The target is kinesin light chain from Rotaria socialis, possibly just one domain of it.

Target sequence: MGEYSKALEFQEKSLQIRQRILLTTHPDLAESYSSIGVIYNEMGEYSKALEFQEKSLEIRKKALPPTHPDLAESYNNIAVIYHNMKEYSKELTNYQRAVEIGKRSLPSNHPNIQQWENALESAKKNFK

Starting nanobody, the binder, numbered sequentially along its chain: QVQLVESGGGSVQPGGSLRLSCVVSGYTDSIYFHGWFRQVPGKGLEWVSGINIRSGSAYYADSVKGRFTISQDNAKNTVYLQMNSLKPEDTAMYYCAAIFPRPGGGYKRVYWGKGTQVTVSS

Computed backbone of the complex, before any changes:
């Protein structure tokens, strides 16, 4: 009874932990935070835009493989915000991450790859 | 081109209800995300509520949870914000926003309505 009851108790605790992790890393929540961040950036509220993009990125890092294209999207969105803030060094770093991840996870002819590569090249000009 | 038109604003007493509508026109592709934002005089823009059109999942700022409900009618390209138990601090200009995929991929595009005023006062 005791050893069997302890095994059930540990299995129940493990399920509760997995359920909590699933809720805090749900892809829809990350997408919603990213969308809020995009909207704040359009309104010129760059500090709030970064806050929500970072929330989205942290969920995606926990939920997704490190080469998942949604991670590249997050880095791209952060780079766009830094561009608008004229933080060109941070813009460049984030575009480099987006391109690196995208090339590992998407076909070479994917439209997002071309868009991200164009953004990276433009950022290099502004940095110099 | 793409237009968002809000309606349903007005004046109500505390505890009252209003239903805002946001009609989207001039778009033939899937809408990605709809959100409601508000601007209180003297403060910055505040996110209120959003809905992921593909999944139907709804999200709310803590300040409106349990009082506001976002919903969609895809046949009419319309998103609603039902606002119940209104408080004076809900007084603001309310804006609808939509995010669309950019043609050919790349950055998402954001479109805004012109806003509708909500006033909650005695």
């Amino acid at each position: 009874m005791g050893e069997y009851s302890k095994a059930l108790e540990f299995q129940e605790k493990s399920l509760q932990i997995r359920q909590r992790i699933l809720l805090t890393t749900h892809p829809d929540l990350a997408e919603s935070y990213s969308s809020i961040g995009v909207i704040y950036n359009e309104m010129g509220e760059y500090s709030k835009a970064l806050e929500f993009q970072e929330k989205s990125l942290e969920i995606r890092k926990k939920a997704l493989p490190p080469t998942h294209p949604d991670l590249a999207e997050s880095y791209n969105n952060i780079a766009v915000i830094y561009h608008n803030m004229k933080e060109y060094s941070k813009e460049l770093t984030n575009y480099q991450r987006a391109v690196e991840i995208g090339k590992r996870s998407l076909p070479s002819n994917h439209p997002n790859i071309q868009q991200w590569e164009n953004a990276l090249e433009s950022a290099k000009k502004n940095f110099k | 081109q793409v237009q968002l038109v809000e309606s349903g604003g007005g004046s109500v007493q505390p505890g009252g209800s209003l239903r805002l509508s946001c009609v989207v026109s001039g778009y033939t592709d899937s809408i990605y995300f709809h959100g409601w934002f508000r601007q209180v005089p003297g403060k910055g823009l505040e996110w209120v509520s959003g809905i992921n059109i593909r999944s139907g999942s709804a999200y709310y700022a803590d300040s409106v949870k349990g009082r506001f409900t976002i919903s969609q009618d895809n046949a009419k390209n319309t998103v609603y914000l039902q606002m119940n138990s209104l408080k004076p601090e809900d007084t603001a200009m309310y804006y609808c926003a939509a995010i669309f995929p950019r043609p050919g991929g790349g950055y998402k595009r954001v479109y805004w309505g012109k806003g509708t005023q909500v006033t909650v006062s005695s």

Every structure here is computed, and the effect of each swap is inferred from those predictions rather than measured.

In which direction do Ser57 to Asp and Ala97 to Lys together push predicted binding? The binder's Ser57, in CDR2, grazes target Asp28, while Ala97, in CDR3, rests on target Ile39. Downward, so the starting design remains the current lead. No reliable pose emerges. An acid beside an acid could be at fault, as could a long, charged lysine against a hydrophobic residue.

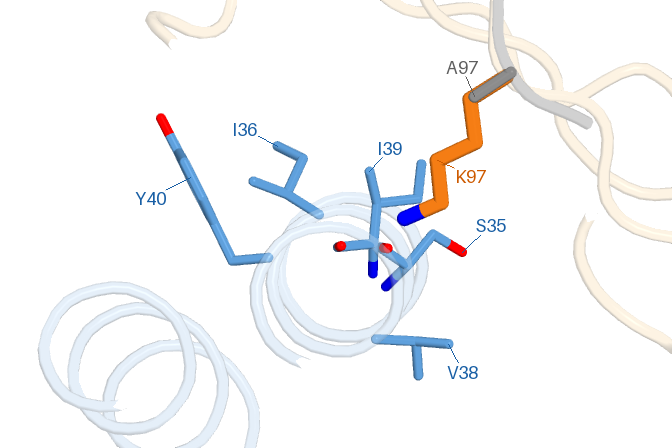
Ala97 to Lys, overlaid on the earlier pose near target Ile39 and Tyr40, with the old side chain gray, the new one orange and target residues blue. Only one of the repeated predictions is pictured each time, with dashes for its possible hydrogen bonds; the description keeps to bonds found in a majority of the models.

Would ordering Ile99 to Phe give me a better binder than I have now? This CDR3 isoleucine lies against target Ser35, Val38 and Ile39. No, a worse one is predicted. The binder cannot be placed with confidence, perhaps because a rigid ring fits this stretch of helix poorly.

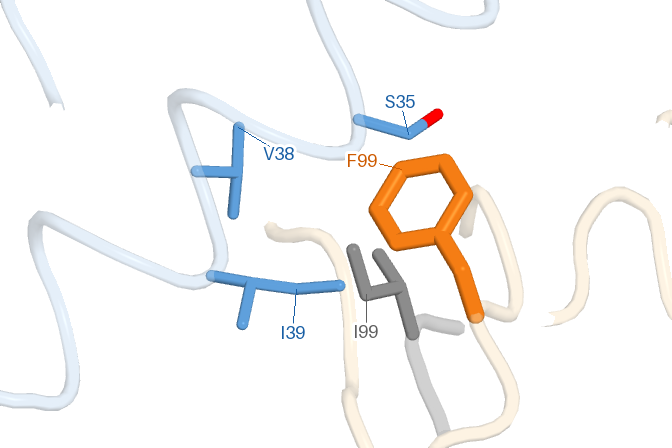
Ile99 to Phe, with target Ser35, Val38 and Ile39.

What verdict would you give Phe33 to Ile with Tyr59 to Leu? Phe33, in CDR1, covers target Ser32 and Ser35, and Tyr59, in CDR2, meets target Leu29 and Ser32. Unfavourable; computed binding goes down. The pose becomes uncertain. Two flat rings leave the region around Ser32 at once, and either loss could matter.

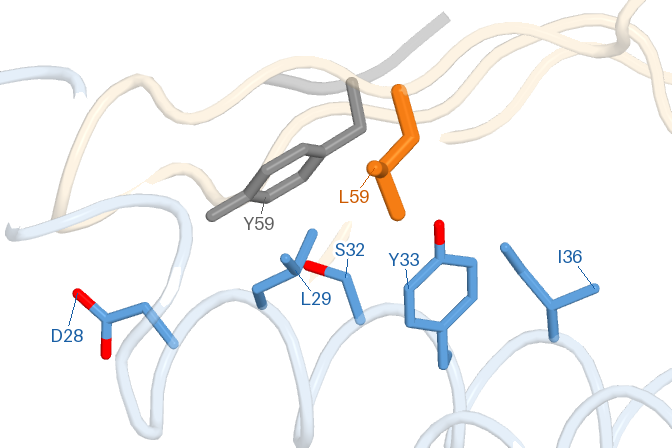
Tyr59 to Leu, with target Asp28, Leu29 and Ser32.

Which way does Phe33 to His move predicted binding? The phenyl ring sits on target Ser32 and Ser35. Downward. No convincing complex forms in the model, suggesting that a smaller, more polar ring cannot supply the same packing.

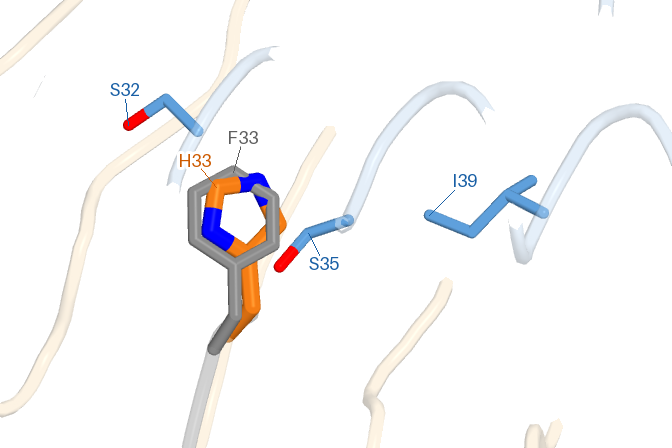
Phe33 to His, with target Ser32, Ser35 and Ile39.

Would Ala97 to Tyr give me a better binder? Alanine's methyl group touches target Ile39. No, the prediction is worse. As in the variant carrying lysine here, there is no dependable pose, so the space may admit only a small side chain.

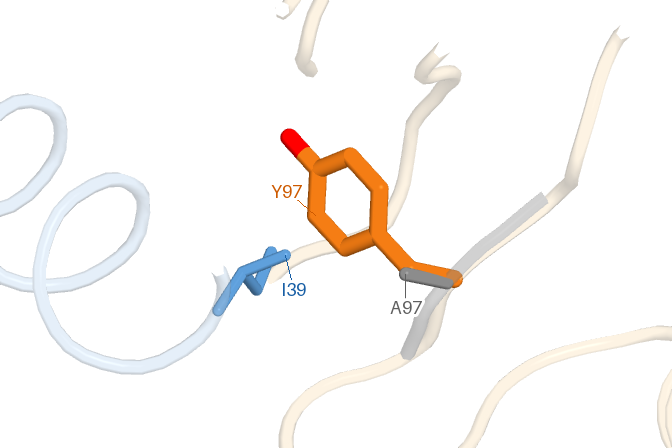
Ala97 to Tyr, overlaid on the earlier pose beside target Ile39.

What is your verdict on Gly106 to Asn? This CDR3 glycine only skims target Asn112 and Gln115. Very favourable; predicted binding rises sharply, and this becomes the current lead. The asparagine itself just brushes Gln115. Elsewhere, binder Asn52 and Tyr59 gain hydrogen bonds to target Asp28, and binder Leu45 settles on target Tyr40, while binder Trp112 leaves target Ile39. Local contacts do not explain the gain; replacing a flexible glycine may steady the loop.

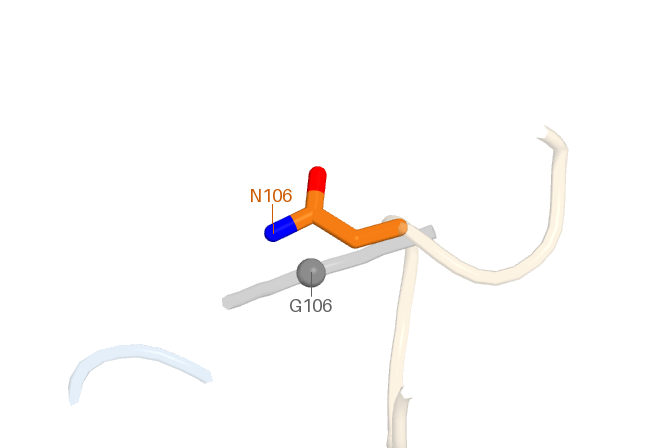
Gly106 to Asn, with the old binder overlaid on the new pose and no target residue near enough to draw.

In which direction does Ile99 to Leu push modelled binding? In the current lead, Ile99 contacts target Ser35 and Val38. Downward. Leucine keeps Ser35 but loses Val38, although binder Leu45 adds a backbone hydrogen bond to target Tyr40. Since phenylalanine also fared worse, isoleucine's shape, branched close to the backbone, seems to matter beyond its hydrophobicity.

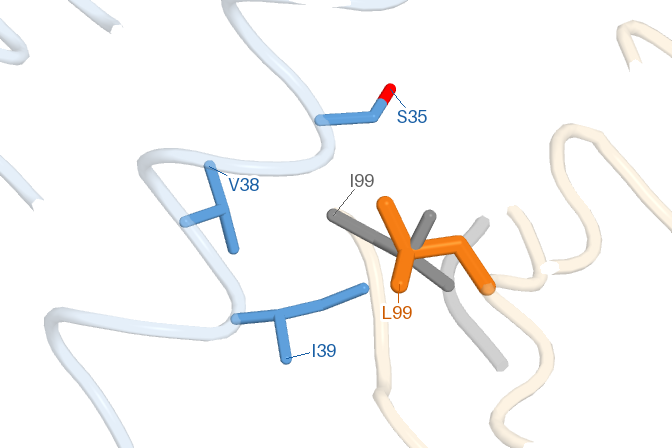
Ile99 to Leu, with target Ser35, Val38 and Ile39.

Would ordering Phe33 to Leu get me a better binder? The ring now spans target Ser32, Ser35, Ile36 and Ile39. No, a much worse one is expected. The model finds no trustworthy pose. Leucine is hydrophobic but probably lacks the broad face needed to cover these helical turns.

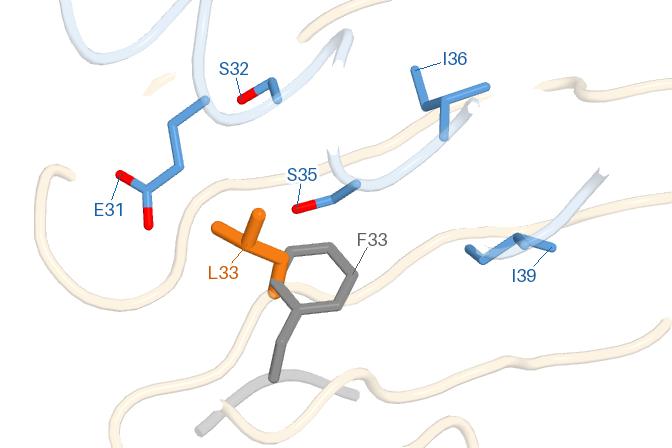
Phe33 to Leu, with target Ser32, Ser35, Ile36 and Ile39.

How would you judge Gly104 to Asn? This CDR3 glycine has no consistent contact with the target. Neutral; predicted binding is about flat, and the swap is not kept. Asparagine grazes target His110, Pro111, Asn112 and Gln115. Binder Lys108 gains a salt bridge to target Glu73, while binder Leu45 loses a backbone hydrogen bond to target Glu45. These changes may roughly cancel.

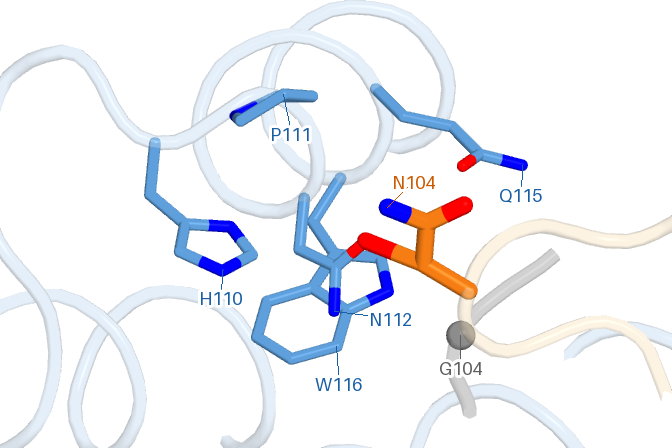
Gly104 to Asn, with target His110, Pro111, Asn112 and Gln115.

Where does Phe33 to Ile, on its own, send predicted binding? The phenylalanine lies across target Ser32, Ser35, Ile36 and Ile39. Steeply downward. The pose is again unresolved, and this time no second swap shares the blame. Like leucine, isoleucine appears unable to stand in for the flat ring.

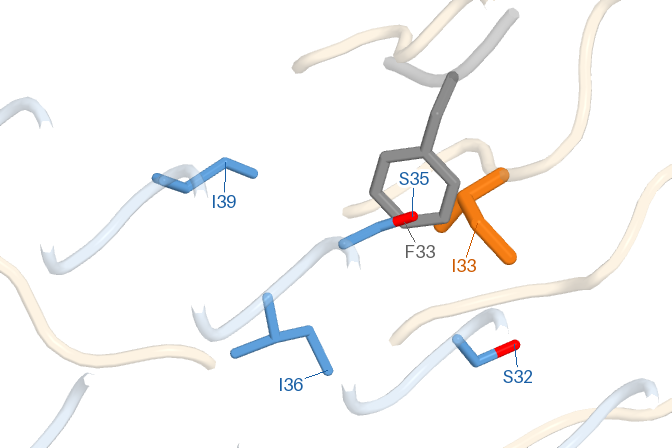
Phe33 to Ile, with target Ser32, Ser35, Ile36 and Ile39.

Would Tyr59 to Thr improve on what I have? The tyrosine hydrogen-bonds to target Asp28 and leans on Leu29 and Ser32. No, it is predicted to bind worse. Threonine only skims target Leu29, Ser32 and Ile36, and binder Leu45 loses contacts with target Tyr40 and Glu45. A hydroxyl on so short a side chain probably cannot reach Asp28.

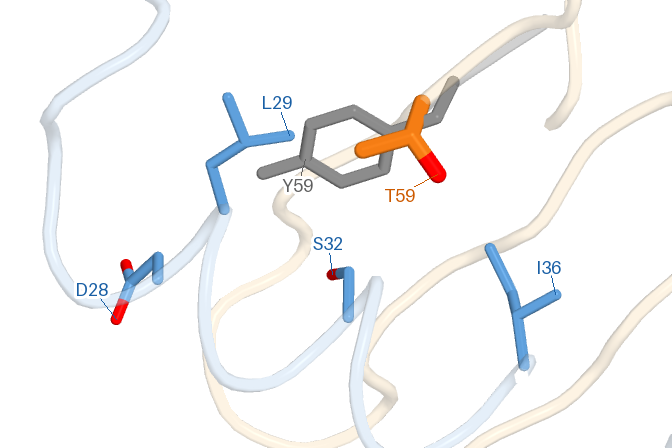
Tyr59 to Thr, with target Asp28, Leu29, Ser32 and Ile36.

What verdict would you give Phe33 to Met with Ile99 to Pro? Phe33 covers target Ser32, Ser35, Ile36 and Ile39, while Ile99 meets Ser35 and Val38. Very unfavourable; computed binding falls a long way. No firm pose is found. Methionine gives up the ring and proline may distort CDR3, but their effects cannot be separated.

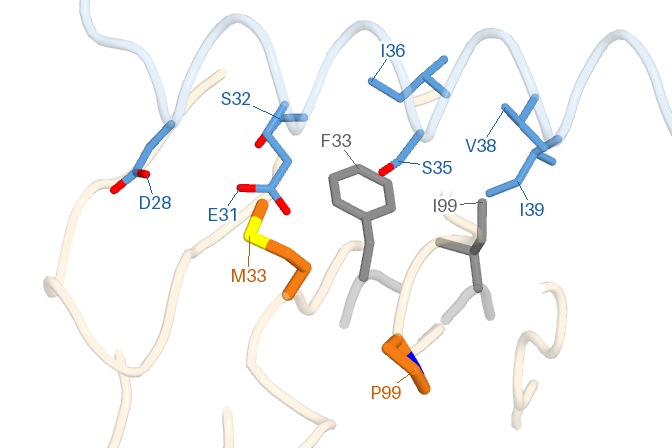
Phe33 to Met and Ile99 to Pro, with target Ser32, Ser35, Val38 and Ile39.

In which direction does Tyr59 to Trp push predicted binding? Tyrosine offers its hydroxyl to target Asp28 and its ring to Leu29 and Ser32. Downward. Tryptophan touches all three but makes no hydrogen bond. Together with threonine, this suggests that the position needs both reach and a well-placed polar group.

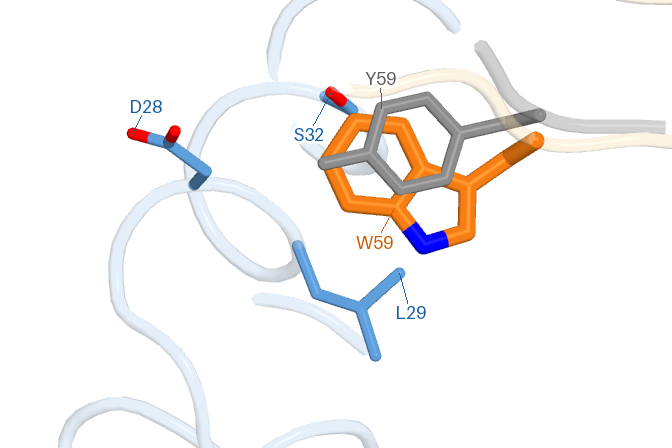
Tyr59 to Trp, with target Asp28, Leu29 and Ser32.

Would ordering Tyr32 to His give me a better binder? This CDR1 tyrosine rests against target Glu31 and hydrogen-bonds to it. No, an equivalent one is predicted, so tyrosine stays. Histidine preserves both interactions, which likely explains why either polar ring serves.

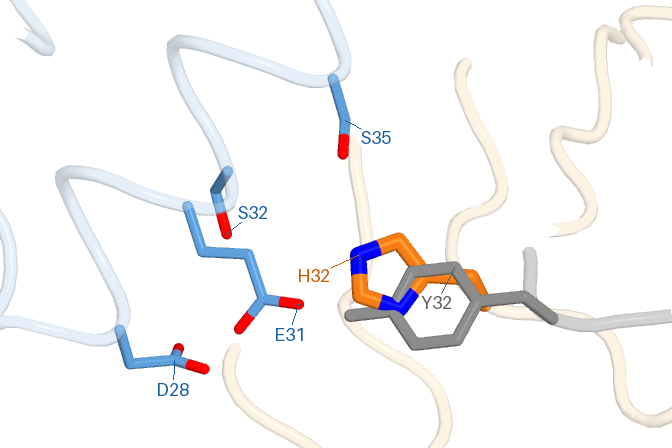
Tyr32 to His, with target Glu31 and its neighbours Asp28, Ser32 and Ser35.

What do you make of Phe33 to Leu with Asn52 to Asp? Phe33 contacts target Ser32, Ser35, Ile36 and Ile39; Asn52, in CDR2, touches and hydrogen-bonds to target Asp28. Very unfavourable; modelled binding drops sharply. The binder has no settled placement. Aspartate might repel Asp28, but Leu33 alone already causes a large fall, so this trial says little about position 52.

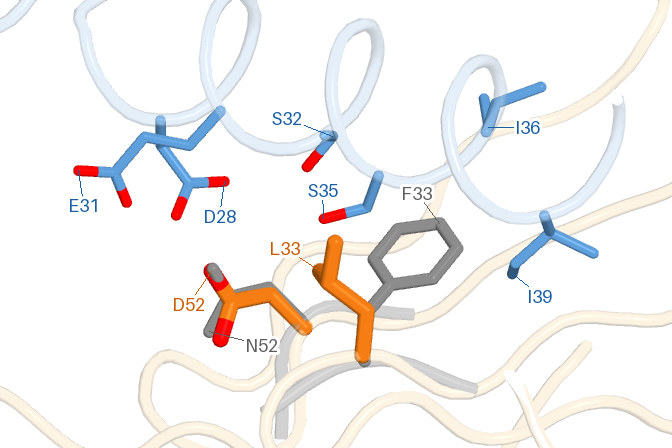
Phe33 to Leu and Asn52 to Asp, overlaid on the earlier pose near target Asp28, Ser32 and Ser35.

Which way does Phe33 to Tyr push predicted binding? The existing ring packs against target Ser32, Ser35, Ile36 and Ile39. Upward, and the swap joins Asn106 in the current lead. Tyrosine keeps all those contacts except Ile36. Binder Leu45 gains a backbone hydrogen bond to target Tyr40, and binder Asn52 bonds to the backbone of target Asp28, while binder Trp47 loses target Phe52. The new hydroxyl shows no hydrogen bond to the target, so the benefit may come from keeping the six-membered ring while subtly reseating the binder.

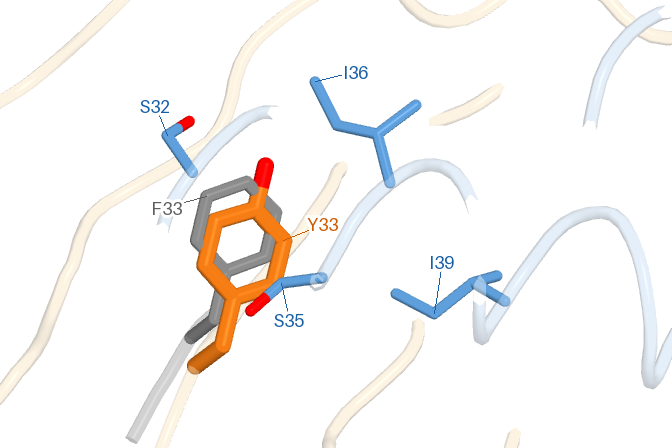
Phe33 to Tyr, with target Ser32, Ser35, Ile36 and Ile39.

Would His34 to Thr with Asn52 to Leu give me a better binder? His34, in CDR1, has no lasting target contact, while Asn52 hydrogen-bonds to target Asp28, including its backbone, and touches Ser32. Yes, a better one is predicted, and both swaps enter the current lead. Leucine trades those bonds for packing against target Asp28 and Glu31, Thr34 stays off the target, and binder Leu45 stops resting on target Glu45. Better packing or an indirect effect on CDR1 could be responsible; neither swap is tested alone.

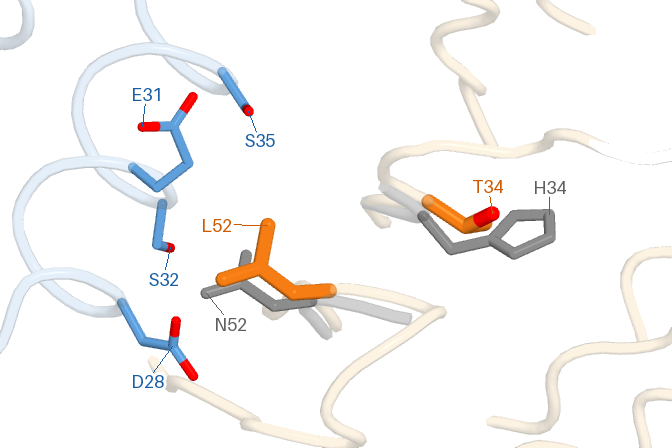
Asn52 to Leu and His34 to Thr, with target Asp28, Glu31, Ser32 and Ser35.

What verdict would you give Tyr33 to Ala with Tyr59 to Phe? Binder Tyr33 covers target Ser32, Ser35 and Ile39; Tyr59 lies against target Asp28, Leu29 and Ser32 and hydrogen-bonds to the Leu29 backbone. Very unfavourable; predicted binding goes far down. Alanine merely grazes Ser35, and phenylalanine keeps the packing but loses the hydrogen bond. New contacts from binder Trp47 to target Phe52, and from binder Asn106 to target Asn76 and Gln115, do not compensate. Earlier trials make both losses plausible causes.

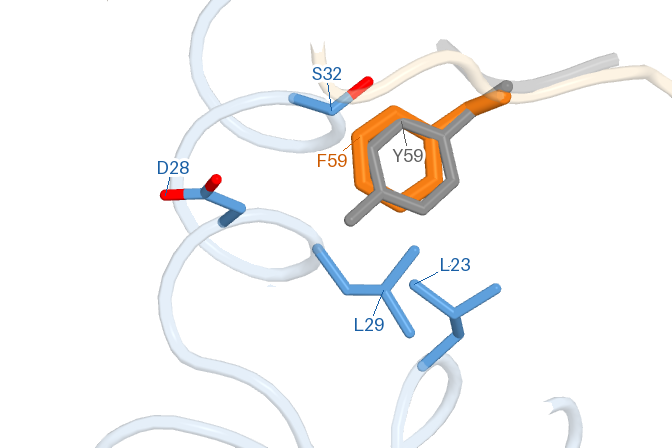
Tyr59 to Phe, with target Asp28, Leu29 and Ser32.

The best design overall carries Phe33 to Tyr, His34 to Thr, Asn52 to Leu and Gly106 to Asn. It is predicted to bind far better than the start, with a confidently modelled interface.

Final sequence: QVQLVESGGGSVQPGGSLRLSCVVSGYTDSIYYTGWFRQVPGKGLEWVSGILIRSGSAYYADSVKGRFTISQDNAKNTVYLQMNSLKPEDTAMYYCAAIFPRPGGNYKRVYWGKGTQVTVSS

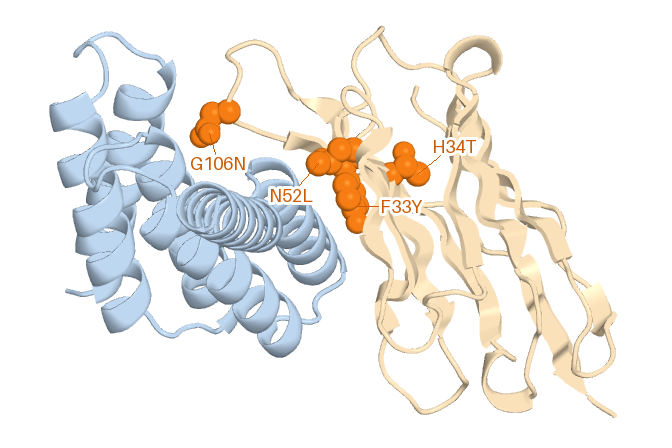
The whole final complex, with the target pale blue, the binder pale orange and side chains that differ from the start as orange spheres.

For this target, the predictions favour a binder that covers the helix from Asp28 to Met43. Over target Ser32, Ser35 and Ile39, they favour a six-membered aromatic ring at binder position 33, preferably tyrosine. Around target Val38 and Ile39, they favour isoleucine at 99 and a small residue at 97. The binder's framework residues Phe37, Leu45, Trp47 and Trp112, along with Val110 in CDR3, cover the largely hydrophobic stretch from target Ile36 to Met43, though none was varied.

At the acidic end, the models favour Tyr59 for its packing and hydrogen bonding, and tyrosine or histidine at binder position 32, facing target Glu31. Binder Ser55 and Ser57 hydrogen-bond to target Asp28, and binder Lys108 forms salt bridges with target Glu31 and Glu73. Leu52 is favoured together with Thr34, and Asn106 brings the largest predicted gain despite little direct contact.

The predictions argue against aliphatic residues or histidine at 33, bulk at 97, leucine or phenylalanine at 99, and threonine or tryptophan at 59. Adding acids near target Asp28 also looks risky, though these were tried only alongside other swaps.